Client: The target is an HMA domain-containing protein from Neisseriaceae.

Target sequence: MSQSKMTITGLSNKADADKVAENTASVVGVKFVNVNYEQGFAIITHGDDFDAEAFKAAVNNLGFTAA

Starting antibody Fv, with heavy (HC) and light (LC) chains each numbered sequentially: VH: QVQLQESGPGLVKPSETLSLTCSVSGASISFFNPIWIRQPAGKGLEWIGRFYSYDEAYYNPSLRSRVTMSVDTSKNQFSLKLTSVTAADTAVYYCAREGVYVLGGREGYYWGQGTLVTVSS VL: DIQMTQSPATLSASVGDRVSITCRASQSVGNYLAWYQQKPGKAPKLLIYKASTLQSGVPSRFSGSGSGSEFTLTISSLQPDDFAIYYCQQDNNSPETFGQGTKVEIK

Predicted starting complex, target first:
């Protein structure tokens, strides 16, 4: 199990954080998504098969920006 | 069941640092965001801060300059330090867990029993 | 900070009454609203989260409604165990904030 930190801009509140967590939970390799909306990042607990590009795409499709 | 229990000195002298620990059983601290809240006698509840998964905390701006939260995953404990206390910091202090996000929703907060901290000479 | 304002401050009622408590937020919190019950000398107990979801183990006589900036906690038939102080809390914006409380007293 590994952790990755991903910057996410455009988050304003808990509702935004929960949208991200909900819409990224099914990304390959994701085990847990902890979103800090006050400072604009997610900490992702994941396996070796984590599809980071799919994660970014899911975030971008919500109207936020993942880096 | 998940249980949270506050511990620490009940009496703190003015200008000193208030230190509290929350011991957690029945769940791993790695899977929720620790919370501290306080309540002065006969008054409302004041949210102190949230700690995120090893990385950072967000503190209430009213207390930000005096507050530090920390986590010890090996002991399954988290802690609060509040510096330069005055009588205004006398309150019942509660630790809590923020619910984790799971398919179908987010669990609610569960609270510890609370511990009274009195700031007095 | 989002200010949460409860009404009434005190509510006197008899066992069996239907009672309602309202909570207003100074700006929208969506459905990120929780209700707690607090008895003397005890920690707040979660009753309802996300405005209307009943916490496991809470009696079905408790219900929550509303969204955005106005919310209601209803107890359909007040029981002796329900005499307590009730708080709403928004958890959409940090710092999270609580209403000032509503005391429900036996008449």
């Amino acid at each position: 199990m590994s952790q990755s930190k991903m910057t996410i801009t455009g988050l304003s509140n808990k509702a935004d954080a929960d949208k991200v967590a909900e819409n990224t939970a099914s990304v390959v390799g994701v085990k847990f998504v902890n979103v800090n909306y006050e400072q604009g990042f997610a900490i992702i607990t994941h396996g070796d098969d984590f599809d980071a590009e799919a994660f970014k795409a899911a975030v971008n499709n919500l109207g936020f920006t993942a880096a | 069941q998940v249980q949270l229990q506050e511990s620490g000195p009940g009496l703190v002298k003015p200008s000193e640092t208030l230190s509290l620990t929350c011991s957690v059983s029945g769940a791993s601290i790695s899977f929720f965001n620790p919370i501290w809240i306080r309540q002065p006698a006969g008054k409302g509840l004041e949210w102190i801060g949230r700690f995120y998964s090893y990385d950072e905390a967000y503190y209430n701006p009213s207390l930000r300059s005096r507050v530090t939260m920390s986590v010890d995953t090996s002991k399954n404990q988290f802690s609060l330090k509040l510096t330069s206390v005055t009588a205004a910091d006398t309150a019942v202090y509660y630790c809590a867990r923020e619910g984790v996000y799971v398919l179908g929703g987010r669990e609610g907060y569960y609270w510890g029993q609370g511990t009274l901290v009195t700031v007095s000479s | 900070d989002i200010q949460m304002t409860q009404s009434p401050a005190t509510l006197s009622a008899s066992v069996g009454d239907r009672v309602s408590i309202t909570c207003r937020a100074s700006q929208s919190v969506g459905n990120y609203l929780a209700w707690y019950q607090q008895k003397p000398g005890k920690a707040p107990k979660l009753l309802i989260y996300k405005a209307s979801t009943l916490q496991s183990g809470v009696p079905s006589r408790f219900s929550g409604s509303g969204s955005g900036s106005e919310f209601t906690l209803t107890i359909s038939s007040l029981q002796p165990d329900d005499f307590a102080i009730y708080y709403c809390q928004q958890d959409n914006n940090s710092p999270e904030t609580f209403g000032q409380g509503t005391k429900v007293e036996i008449k």

Consultant: Every structure and binding outcome here is a computer model's prediction, not a measurement.

Client: The first trial is HC p.Asn33Thr/p.Ser53Thr/p.Tyr54Gln/p.Tyr101Arg. HC Asn33 hydrogen-bonds to target Asn34, Ser53 grazes target Asn34 and Ile43, and Tyr54 rests on target Gln3. HC Tyr101 lies against target Asp18, Ala21 and Glu22, hydrogen-bonding to the last. What happens?

Consultant: Predicted affinity falls, so the starting design remains the template, the running best on which each trial builds. HC Thr33 keeps the hydrogen bond and Thr53 meets target Ile43, but HC Gln54 and Arg101 find no lasting partners. HC Arg50 and Tyr52 also release target Glu38. These losses probably outweigh the gains, though no single mutation can be blamed.

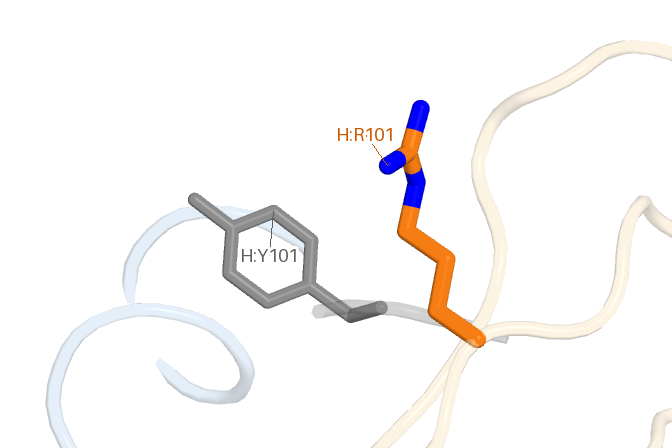
HC p.Tyr101Arg, with the old binder overlaid on the new pose, shows the old side chain gray and the new orange; target residues, elsewhere blue, are too distant to draw. Here and below, any dashes link polar atoms that lie close in one sampled model; only those that persist from model to model count as bonds in the text.

Client: What about HC p.Asp55Glu/p.Gly105Ser? HC Asp55 forms a salt bridge with target Lys5, while HC Gly105 has no stable contact.

Consultant: Predicted affinity hardly moves, and the template stands. Neither new residue engages the target, but the HC Ala57 backbone gains a hydrogen bond to target Gln39, perhaps offsetting the lost bridge.

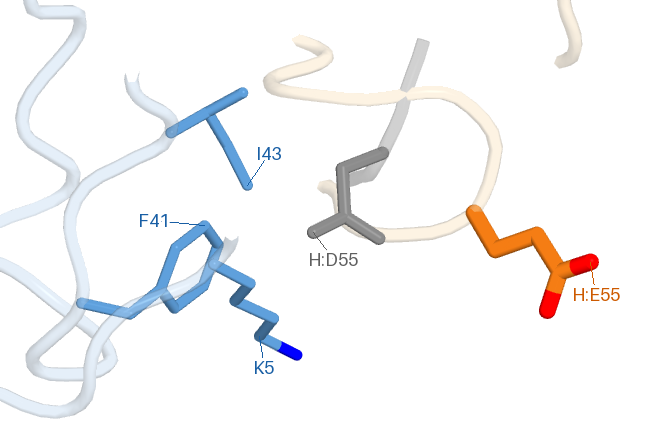
HC p.Asp55Glu beside target Lys5, Phe41 and Ile43.

Client: And HC p.Ser30Ile/p.Arg50Lys? HC Ser30 brushes target Phe32, and HC Arg50 pairs with target Glu38 near the like-charged target Lys14.

Consultant: Binding is predicted to stay about level, so neither is kept. HC Ile30 only skims the target, and HC Lys50 reproduces both the salt bridge and the nearby like charge, which may explain the tie.

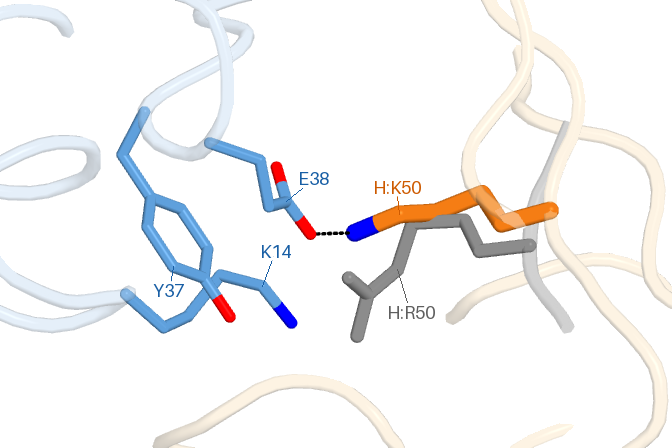
HC p.Arg50Lys with target Lys14, Tyr37 and Glu38.

Client: HC p.Val102Pro replaces a residue with no consistent target contact. How does it fare?

Consultant: Predicted affinity rises, and this becomes the template. HC Pro102 sits against target Phe32, while HC Val100 and Tyr101 gain contact with target Asn34 and Ala25, respectively. Proline restricts the backbone and may hold this loop, CDR-H3, in a shape that fits.

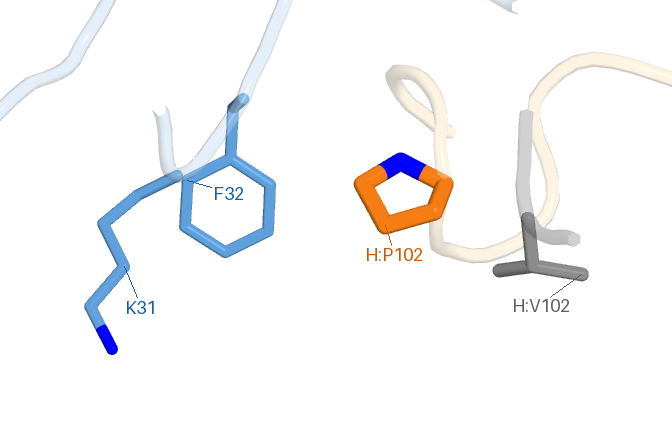
HC p.Val102Pro near target Lys31 and Phe32.

Client: Next is HC p.Arg50His/p.Val100Tyr/p.Tyr101Asn/p.Arg106Ser. HC Arg50 bridges to target Glu38, and HC Val100 touches target Asn34. HC Tyr101 covers target Ala21, Glu22 and Ala25 and bonds backbone to backbone with target Val33. HC Arg106 touches target Asp18 and pairs with Glu22.

Consultant: The set is predicted to impair binding and is dropped. HC His50 hydrogen-bonds to target Glu38 and HC Tyr100 reaches target Phe32, but HC Asn101 disengages and Ser106 merely grazes target Asp18. Losing salt bridges and the ring against the helix is a plausible cause.

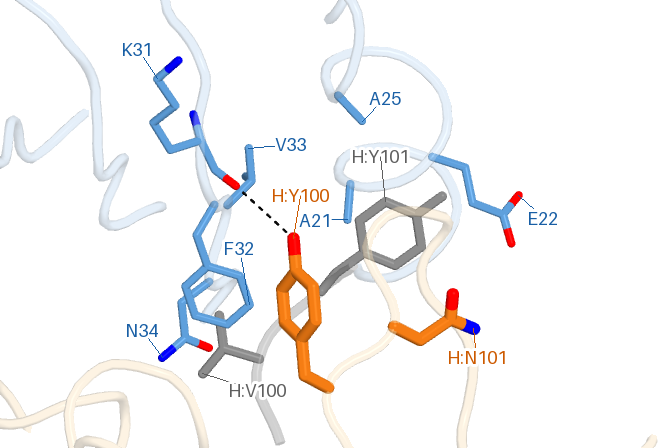
HC p.Val100Tyr/p.Tyr101Asn with target Ala21, Glu22, Ala25 and Lys31 through Asn34.

Client: What of HC p.Glu98Tyr/p.Leu103Gly? HC Glu98 makes a salt bridge with target Lys14, and HC Leu103 leans on target Phe32.

Consultant: Predicted affinity falls sharply; the template stays. HC Tyr98 touches target Lys14 but cannot balance its charge, and HC Gly103 has no side chain to offer target Phe32. Either loss could be responsible.

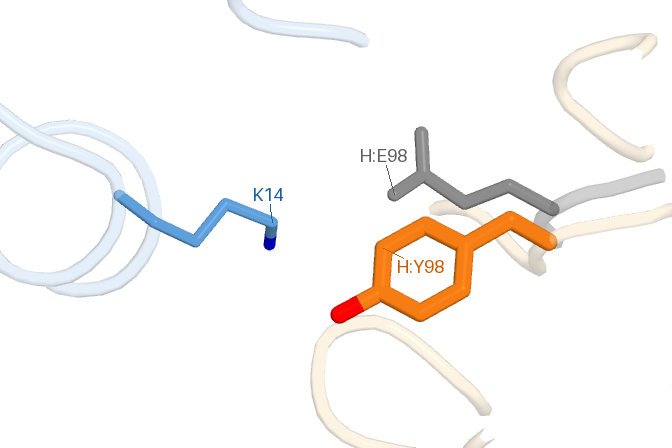
HC p.Glu98Tyr beside target Lys14.

Client: How about HC p.Glu56Ser/p.Gly105Ser? HC Glu56 rests on target Phe41, and HC Gly105 just reaches target Lys14.

Consultant: This pair is predicted to improve binding, and both enter the template. HC Ser56 still touches target Phe41 and adds hydrogen bonds to target Asn36 and Gln39, while HC Ser105 stays peripheral. A small hydroxyl may suit those amides better than a long acid, though neither mutation is tested alone.

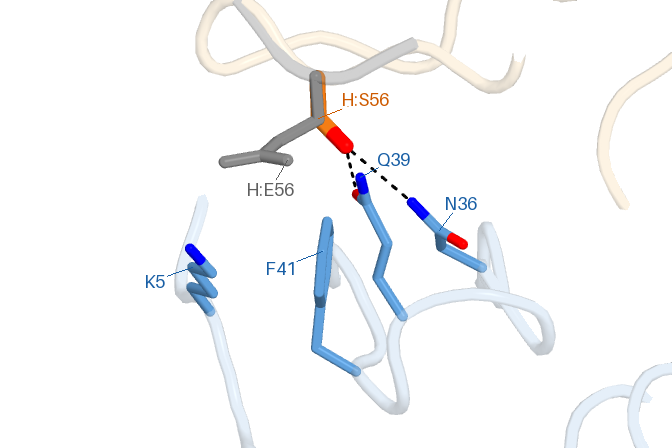
HC p.Glu56Ser among target Lys5, Asn36, Gln39 and Phe41.

Client: And HC p.Tyr101Asn alone? The tyrosine lies on target Ala21, Glu22 and Ala25, with its backbone bonded to target Val33.

Consultant: There is a large fall in predicted affinity, so tyrosine stays. HC Asn101 holds none of those contacts, and HC Val100, Pro102 and Leu103 lose their packing too, although HC Ser105 gains target Asp18 and Glu22. The ring probably anchors the loop on the surface left open by the small alanines.

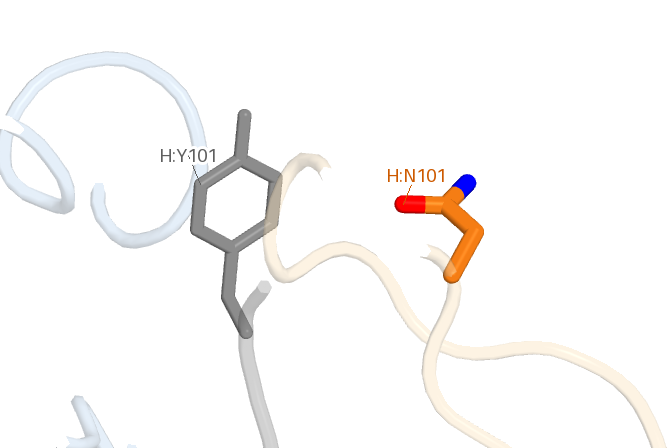
HC p.Tyr101Asn, with the old binder overlaid on the new pose and no target residue near enough to draw.

Client: Consider HC p.Asn33Leu/p.Tyr54Glu/p.Tyr101Arg with LC p.Asn93Gln. HC Asn33 bonds to target Asn34, HC Tyr54 now touches target Lys5 and Ile43, and HC Tyr101 sits as before. LC Asn93 skims target Ser12, Asn13 and Tyr37.

Consultant: Together they are predicted to impair binding severely, and none is retained. HC Leu33 touches target Asn34 without the hydrogen bond, HC Glu54 has no partner, and HC Arg101 only brushes target Phe32. LC Gln93 remains marginal. Neighboring CDR-H3 contacts again loosen, consistent with a lost anchor, though the other mutations may contribute.

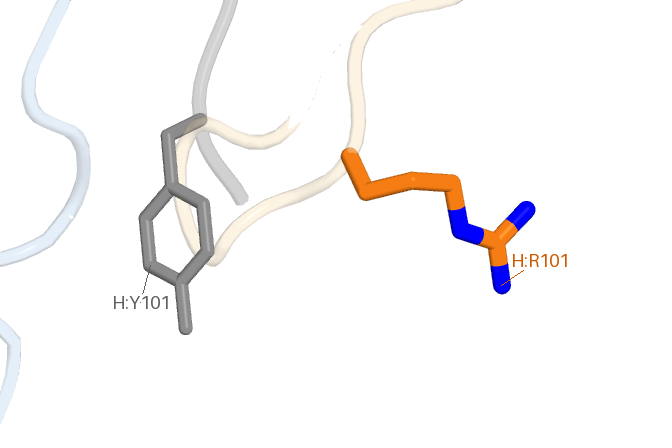
HC p.Tyr101Arg, with the old binder overlaid on the new pose and no target residue within drawing range.

Client: What about HC p.Phe31Trp with LC p.Tyr32Lys? HC Phe31 meets target Phe32. LC Tyr32 lies along target Lys14, Ala15 and Asp18, hydrogen-bonding to the aspartate.

Consultant: Predicted affinity falls, leaving the template unchanged. HC Trp31 scarcely reaches target Phe32. LC Lys32 keeps target Lys14 and Ala15 and forms a salt bridge with Asp18, which apparently cannot repay the aromatic packing lost across both sites.

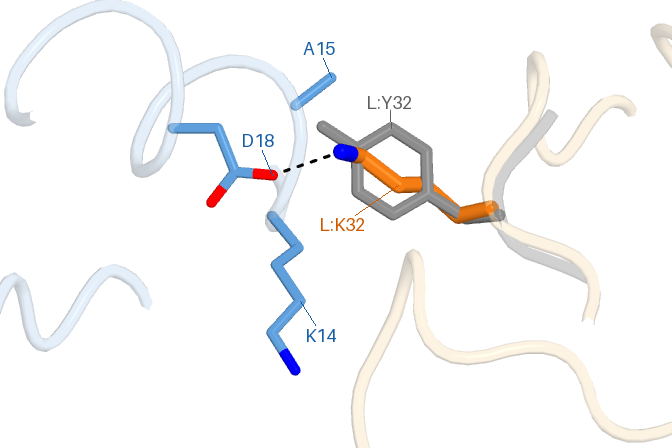
LC p.Tyr32Lys with target Lys14, Ala15 and Asp18.

Client: And LC p.Asn93Arg, where the asparagine lightly touches target Ser12, Asn13 and Tyr37?

Consultant: Predicted binding is essentially unchanged, and it is not adopted. The arginine only grazes target Ser12 and Tyr37, probably too loosely to matter.

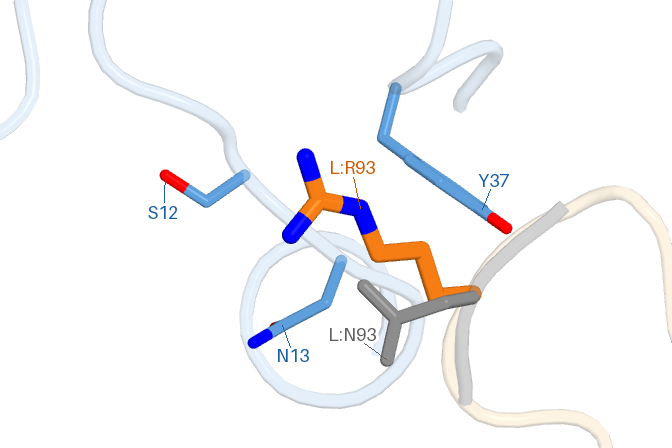
LC p.Asn93Arg near target Ser12, Asn13 and Tyr37.

Client: Now take HC p.Ser53Val/p.Tyr54Phe with LC p.Asn92Leu/p.Asn93Arg. HC Ser53 touches target Ile43, and HC Tyr54 touches target Lys5 and Ile43. LC Asn92 rests on target Asn13 and bonds to the backbone of Lys14 and Ala15, while LC Asn93 is marginal.

Consultant: Predicted affinity rises, and all four join the template. The HC Val53 backbone bonds to target Asn34, HC Phe54 meets target Gln3, and HC Asp55 regains target Lys5. LC Leu92 lies against target Asn13 and Ala15, keeping the backbone bond to Lys14, and LC Arg93 bonds to the target Ser12 backbone. Since that arginine alone is neutral, the gain likely needs some of the other mutations.

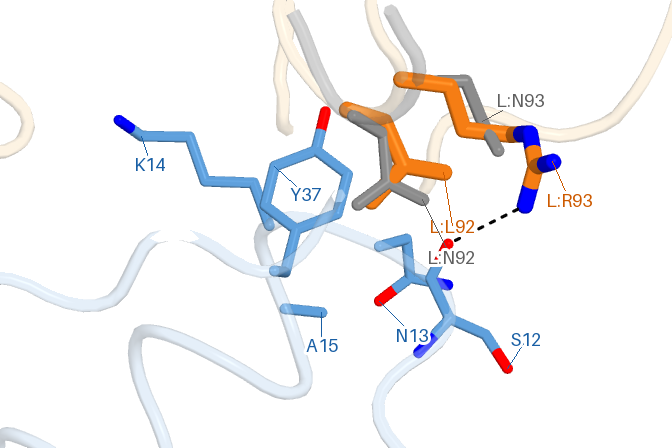
LC p.Asn92Leu/p.Asn93Arg with target Ser12 through Ala15 and Tyr37.

Client: What follows from HC p.Ser56Gly/p.Pro102Ile with LC p.Tyr32His/p.Leu92Phe? HC Ser56 bonds to target Gln39, and HC Pro102 meets target Phe32. LC Tyr32 holds target Lys14, Ala15 and Asp18, and LC Leu92 contacts target Asn13 through Ala15.

Consultant: Predicted affinity falls steeply, so the template holds. LC Phe92 preserves its contacts, but LC His32 loses target Asp18, HC Gly56 detaches, and HC Ile102 only brushes target Lys31. HC Leu103 also leaves target Phe32. Lost hydrogen bonds and a looser loop may both contribute.

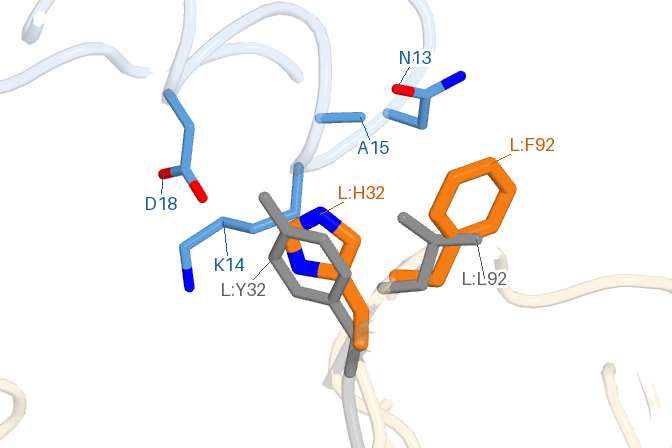
LC p.Tyr32His/p.Leu92Phe with target Asn13, Lys14, Ala15 and Asp18.

Client: And HC p.Asp55Gly? The aspartate pairs with target Lys5, bonds to Asn36 and touches Ile43.

Consultant: Predicted affinity is about the same, and the template keeps aspartate. HC Gly55 only skims target Phe41 and Ile43. The contacts do not explain why losing so much costs so little.

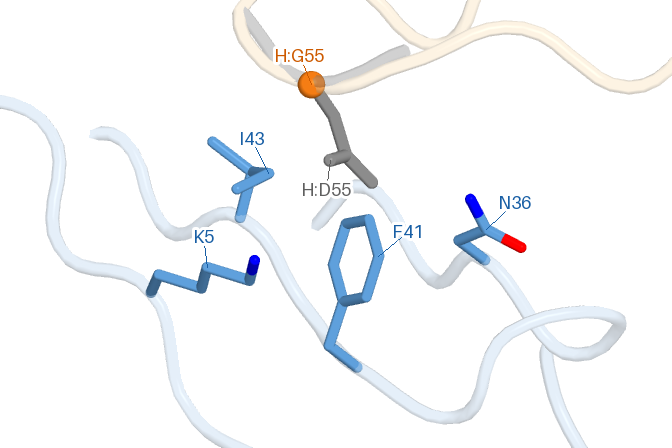
HC p.Asp55Gly among target Lys5, Asn36, Phe41 and Ile43.

Client: How does HC p.Tyr52Ile fare? The tyrosine spans target Val35, Asn36 and Glu38, hydrogen-bonding to the glutamate.

Consultant: It is predicted to impair binding and is set aside. HC Ile52 touches target Asn36 and Phe41 but loses Val35 and Glu38, and HC Val53 loses its backbone bond. The site seems to prefer tyrosine's reach and hydroxyl.

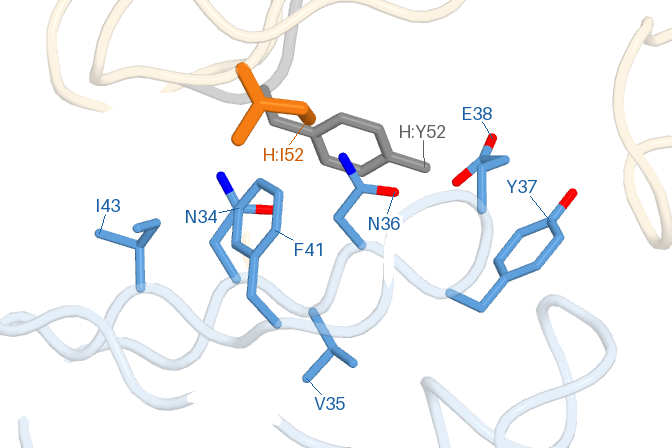
HC p.Tyr52Ile with target Asn34 through Glu38, Phe41 and Ile43.

Client: Which design is best overall?

Consultant: The one carrying HC p.Ser53Val/p.Tyr54Phe/p.Glu56Ser/p.Val102Pro/p.Gly105Ser and LC p.Asn92Leu/p.Asn93Arg. Its predicted affinity is far above the start's, and its interface is modelled with confidence.

Final sequences: VH: QVQLQESGPGLVKPSETLSLTCSVSGASISFFNPIWIRQPAGKGLEWIGRFYVFDSAYYNPSLRSRVTMSVDTSKNQFSLKLTSVTAADTAVYYCAREGVYPLGSREGYYWGQGTLVTVSS VL: DIQMTQSPATLSASVGDRVSITCRASQSVGNYLAWYQQKPGKAPKLLIYKASTLQSGVPSRFSGSGSGSEFTLTISSLQPDDFAIYYCQQDLRSPETFGQGTKVEIK

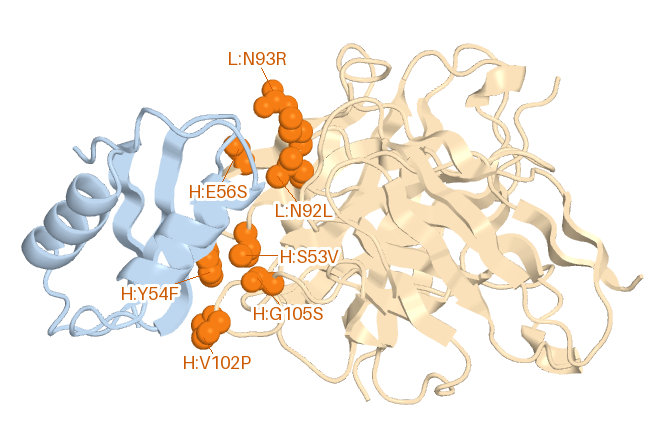
The final complex, with the target pale blue, the binder pale orange and side chains that differ from the start as orange spheres.

Client: What does this target want from a binder?

Consultant: The predictions favor tyrosine at HC 101 against the target helix and at HC 52 beside target Glu38, plus proline at HC 102 against target Phe32. Single mutations support each of these.

Less certainly, combined mutations point to an acid at HC 98 for target Lys14, tyrosine at LC 32 for target Asp18, and serine at HC 56 for target Gln39. They also suggest hydrophobic HC Phe31 and Leu103 around target Phe32, leucine at LC 92 beside target Ala15, and a positive charge at HC 50 for target Glu38. HC 55 and LC 93 appear tolerant.

The predictions argue against trading the well-seated tyrosines for charged or smaller side chains, even when an opposite charge on the target lies close by.